The target was the LpdD-like chaperone-like domain-containing protein of Clostridium, possibly represented here by a single domain. Its binding site combined a helical surface, where nonpolar side chains lay among charged and polar ones, with neighbouring loops and a short strand near the C-terminus.

Target sequence: MIKIERCYKNINIKLEAIFVGDDLCAVVTGGDKPHVGAISVYSKEEGIKTISLKNHKDYIIGEIFINSIKDSFNGNISVSCGIHIDNISKEQIEDIYECCNKIFQESKVELYKVTTNLNEVEK

The binder was a 121-residue nanobody with this starting sequence: EVQLVESGGGLVKPGGSLRLSCAASGFTFSSYNMAWFRQAPGKEREFVSAIEPGGETVYVDSVKGRFTISRDNAKNSLYLQMNSLRAEDTAVYYCAAVYKSPGRRRLSAYWGQGTLVTVSS

All structures and effects on binding described here were inferred by computation, and none was measured. Residues are numbered sequentially along each chain, without an antibody numbering scheme.

In the starting model, the binder's F47, A50 and V98 gathered around target Y112, to which binder N33 made a hydrogen bond. E52 and E56, in the second complementarity-determining region (CDR2), formed salt bridges with target K108. CDR3 lay along target residues K70 to N74 and reached toward the C-terminal strand.

The first candidate combined A50F in CDR2 with R104Y in CDR3 and was predicted to weaken binding severely. A50 had rested against target Y112, while R104 had only grazed target D22 and N74. The variant could not be placed reliably on the target. A phenyl ring may have been too large for the space beside Y112, although the two changes were not tested separately.

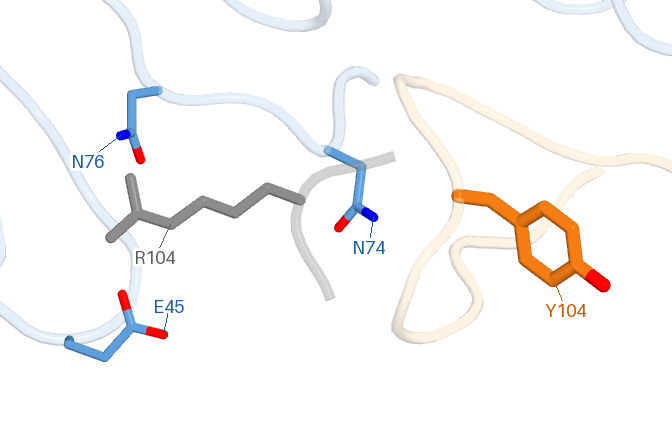
R104Y is shown near target E45, N74 and N76, with the variant laid onto the parent's pose, the old side chain in gray, the new one in orange and target residues in blue. Dashes in these pictures mark polar contacts in a single prediction; the text goes by what most predictions agree on, which may be fewer bonds.

V58L, in CDR2, was predicted to strengthen binding. Valine had touched target K108 and V109, and leucine kept those contacts while extending to Q105 and Y112. These residues lay on successive turns of one helix, so the longer nonpolar side chain probably covered that face more completely. This candidate became the parent sequence, the best design so far and the basis for further changes.

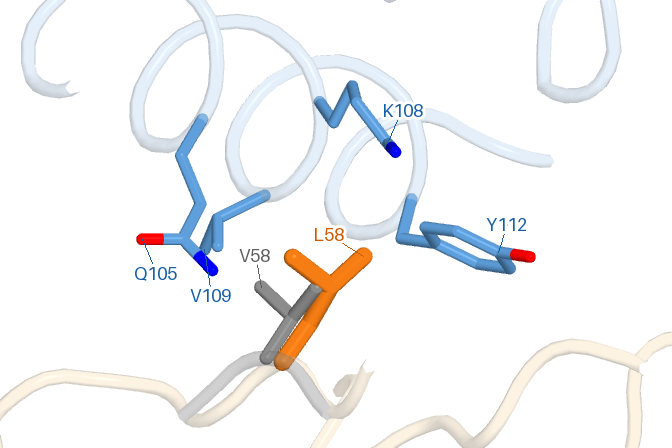
V58L is shown with target Q105, K108, V109 and Y112.

Pairing E52W with T57N in CDR2 was predicted to diminish binding greatly. E52 had made a hydrogen bond to target S72 and a salt bridge with K108, and the backbone of T57 had bonded to target Q105. No dependable pose emerged. Replacing a well-paired carboxylate with a bulky, neutral indole was a plausible cause, though T57N may have contributed.

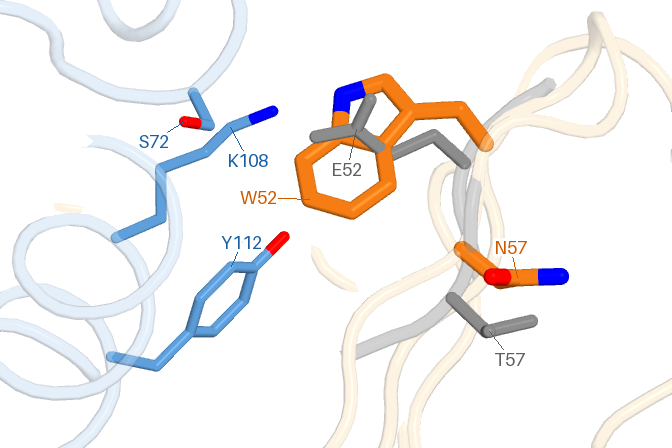
E52W and T57N are shown with target S72, K108 and Y112.

The CDR3 change R106G was predicted to leave binding about the same. In the parent sequence, the arginine formed a salt bridge with target D22, whereas glycine merely brushed target N74. The ion pair apparently added little, as often happens when charged groups can interact just as well with water. The parent sequence kept R106.

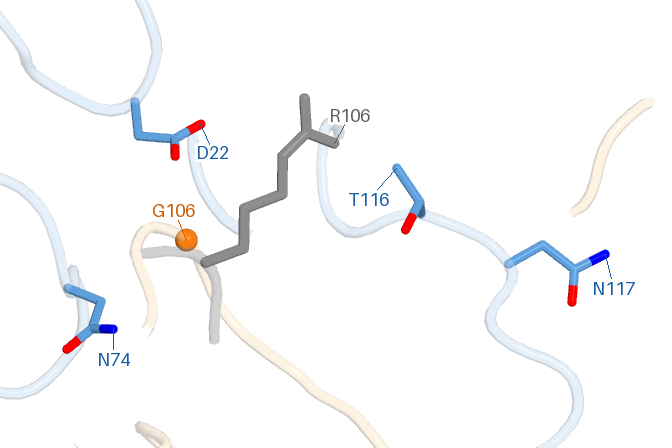
R106G is shown with target D22, N74, T116 and N117.

At the next CDR3 position, L107N was predicted to weaken binding. Leucine had lain against target S72 and F73. Asparagine instead made a hydrogen bond to the backbone of S72, and the binder shifted. The new polar bond seemingly did not repay the loss of nonpolar contact, and leucine was retained.

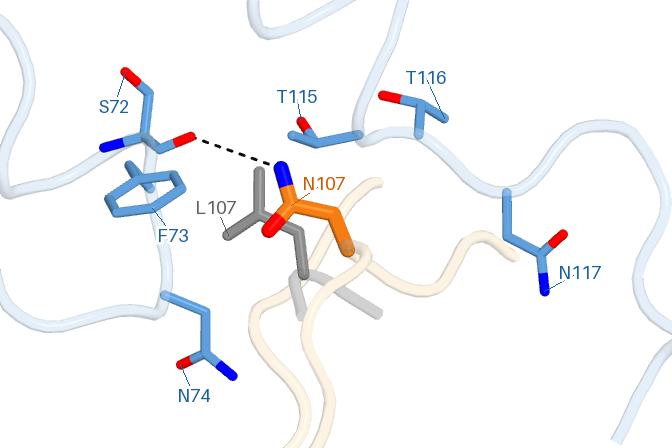
L107N is shown with target S72 to N74 and T115 to N117.

The candidate carrying L58K was predicted to diminish binding sharply. Where leucine had spanned target Q105, K108, V109 and Y112, lysine left the binder without a credible placement. Because this change came alone, it showed how sensitive position 58 was. The likely cost was that of putting a charge against a largely nonpolar patch, perhaps compounded by repulsion from target K108.

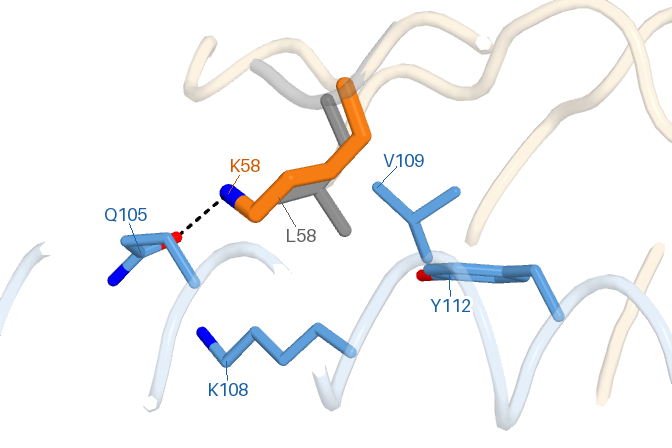
L58K is shown beside target Q105, K108, V109 and Y112.

Together, L58D and R106S were predicted to weaken binding drastically. They removed the leucine on the target helix and the arginine paired with target D22, and the resulting complex was too uncertain to interpret. Since losing that arginine had been tolerated before, L58D was the stronger suspect. Aspartate might in principle have paired with target K108, but the results with both charges suggested that this patch preferred a hydrocarbon side chain.

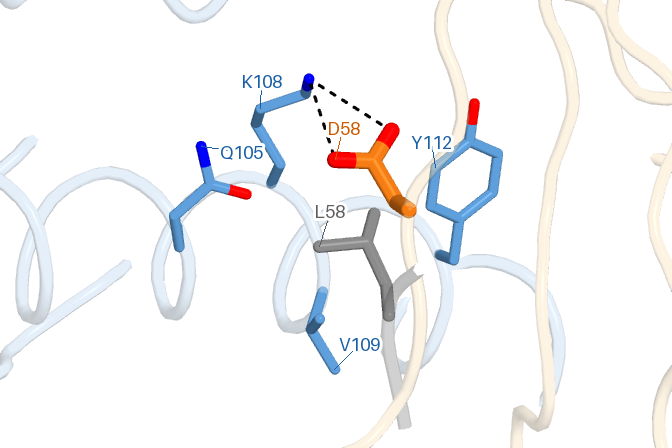
L58D is shown beside target Q105, K108, V109 and Y112.

The adjacent CDR3 changes S101G and P102Y were predicted to boost binding. Glycine preserved the backbone hydrogen bond that serine had made to target N74, and tyrosine lightly touched target K44, where proline had had no consistent partner. The binder moved, losing the contacts of E52 and L107 with target S72 and the backbone bond from R104 to target N74. These contacts did not explain the gain, although either change could have let the loop settle with less strain. Both joined V58L in the parent sequence.

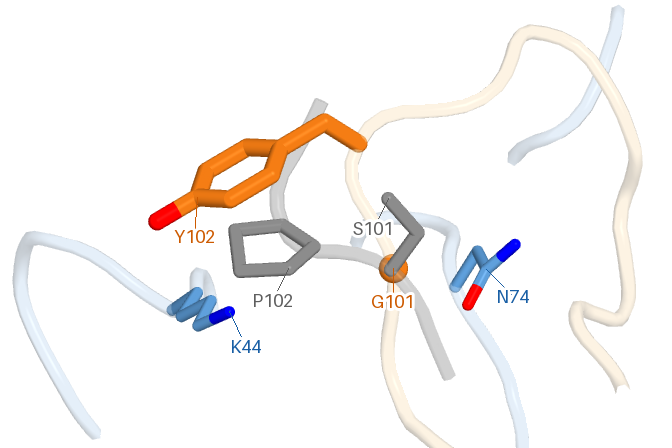
S101G and P102Y are shown with target K44 and N74.

On this new background, L107I was predicted to diminish binding. Leucine had by then come to rest on target Y112. In a shifted pose, isoleucine touched target F73, L111, Y112 and T115 and made a backbone hydrogen bond with T116. Contacts also appeared elsewhere, including binder Y99 with target L118, while binder V60 left target K113. Broader contact therefore did not mean a better design. Branching close to the backbone may have suited the loop poorly, and the change was dropped.

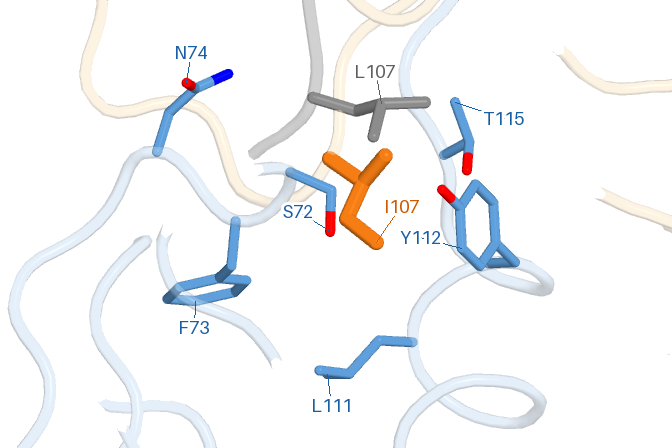
L107I is shown with target S72, F73, N74, L111, Y112 and T115.

A candidate with V98L and the reversion G101S, both in CDR3, was predicted to weaken binding. Leucine pressed against target Y112, which valine had only skimmed, and serine kept the backbone bond to target N74. As the pose changed, binder E52 gained a hydrogen bond to Y112, and binder K100 and R104 engaged N74. These additions offered no clear reason for the decline, which could not be assigned to either change alone.

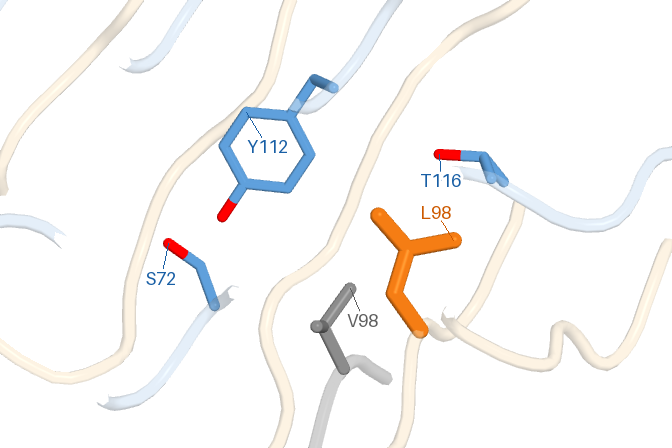
V98L is shown with target S72, Y112 and T116.

L107D was predicted to diminish binding severely. Leucine's contact with target Y112 disappeared, and aspartate found no lasting partner. The binder also shifted, separating its F47 and V60 from target K113 and its L58 from target Q105. A carboxylate is costly to remove from water, which may explain why it did not take leucine's place against the aromatic ring.

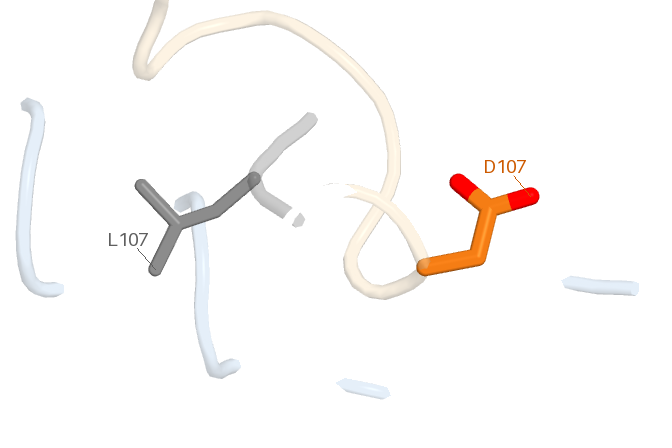
L107D is shown with the parent binder laid onto the new pose and no target residue near enough to be drawn.

Three CDR3 changes, V98T, R106G and L107I, were jointly predicted to weaken binding. Threonine sat more closely against target Y112 than valine had. Glycine exchanged arginine's glancing contacts with target N74, T115 and E122 for backbone hydrogen bonds to N74. Isoleucine kept the contact with target Y112, added S72 and L111, and bonded through its backbone to T115. The contacts did not account for the loss, but it agreed with the result for L107I alone.

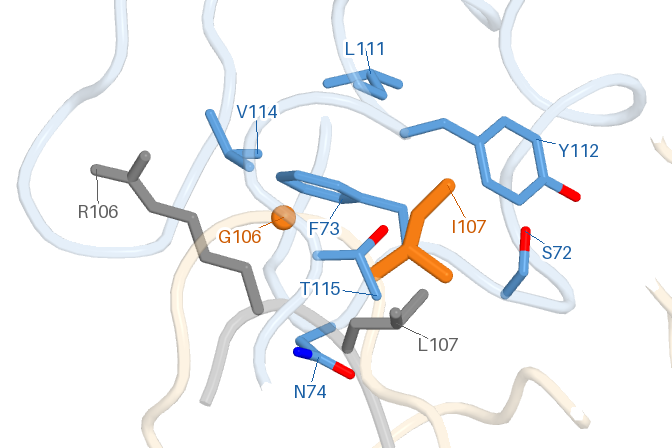
L107I and R106G are shown with target S72 to N74, L111, Y112, V114 and T115.

The combination of A50V and Y59F in CDR2 with R105K in CDR3 was predicted to diminish binding. Valine met target Y112 as alanine had, and position 59 remained at the fringe of target V109. Lysine reached target D22, where arginine had made no stable contact, and binder L107 regained target S72. Both candidates that enlarged A50 had fared worse, hinting at limited room beside Y112, although neither isolated that change. The parent sequence stood.

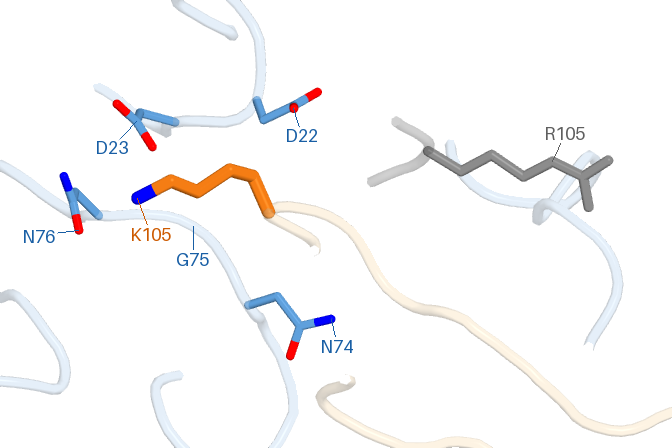
R105K is shown near target D22, D23 and N74 to N76, with the parent binder laid onto the new pose.

N33Y in CDR1, accompanied by L58K and Y59Q in CDR2, was predicted to weaken binding greatly. N33 had made a hydrogen bond to target Y112, L58 had covered the helix from Q105 to Y112, and Y59 had just reached target V109. The variant had no trustworthy pose. L58K had been very damaging alone in an earlier parent sequence and may have sufficed here, so little could be inferred about the other changes.

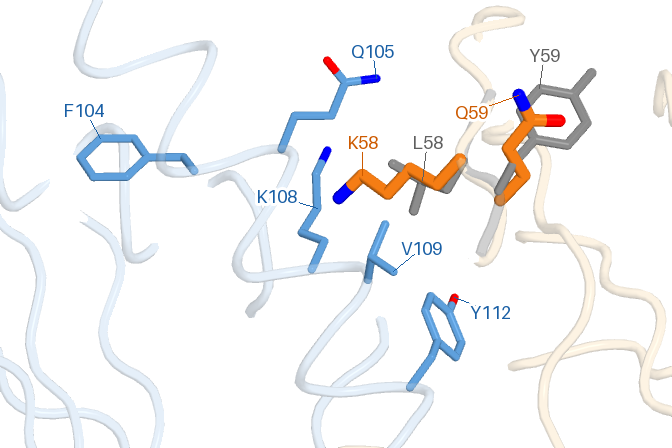
L58K and Y59Q are shown near target F104, Q105, K108, V109 and Y112, with the variant laid onto the parent's pose.

E56Q in CDR2, together with Y102P and R106G in CDR3, was predicted to strengthen binding. Glutamine gave up glutamate's salt bridge with target K108 to lie against Q105 and form a hydrogen bond with it. The restored proline nestled against target L111, Y112 and T115, whereas tyrosine had only grazed K44. Position 106 remained peripheral, with glycine brushing target T115, N117 and N119. In the shifted pose, binder Y99, K100 and R104 gained contacts with target V121, N74 and F19, respectively, while binder F47 lost target K113. Glycines at 101 and 106 may have let the loop present the proline ring to a nonpolar surface, though no single change could be credited. All three were kept.

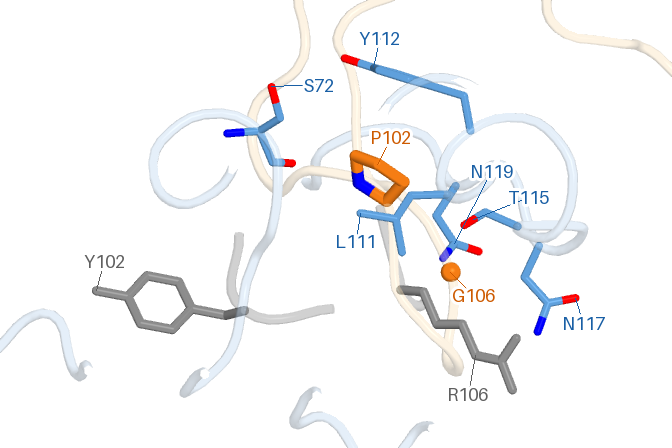
Y102P and R106G are shown near target S72, L111, Y112, T115, N117 and N119, with the parent binder laid onto the new pose.

This candidate was the best overall. It differed from the start by E56Q, V58L, S101G and R106G, which together were predicted to boost binding greatly, although its interface was modelled with only moderate confidence.

Final sequence: EVQLVESGGGLVKPGGSLRLSCAASGFTFSSYNMAWFRQAPGKEREFVSAIEPGGQTLYVDSVKGRFTISRDNAKNSLYLQMNSLRAEDTAVYYCAAVYKGPGRRGLSAYWGQGTLVTVSS

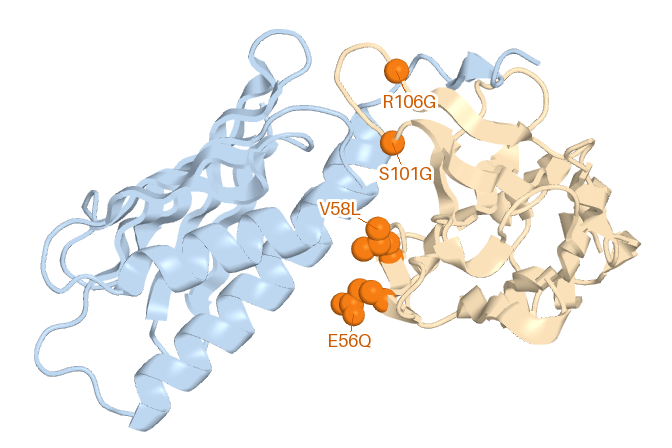
The whole final complex is shown with the target in pale blue, the binder in pale orange and the side chains that differ from the start as orange spheres.

Overall, the predictions favored a binder that surrounded target Y112 and its helix with well-fitted nonpolar side chains, supplied by F47, A50, L58, P102 and L107. The evidence was clearest for the leucines: L58 outperformed valine and lysine, and L107 outperformed isoleucine, asparagine and aspartate. Polar groups bordered this core, with binder E52 meeting target S72 and K108, Q56 meeting target Q105, and R105 meeting target D22. The favored CDR3 carried glycines at 101 and 106, and the backbones of its L107 and A109 paired with target N117, N119 and V121. The predictions argued most strongly against a charge at binder position 58 or 107 and, more tentatively, against added bulk at 50 or 52. Additional contacts alone were an unreliable guide to stronger predicted binding.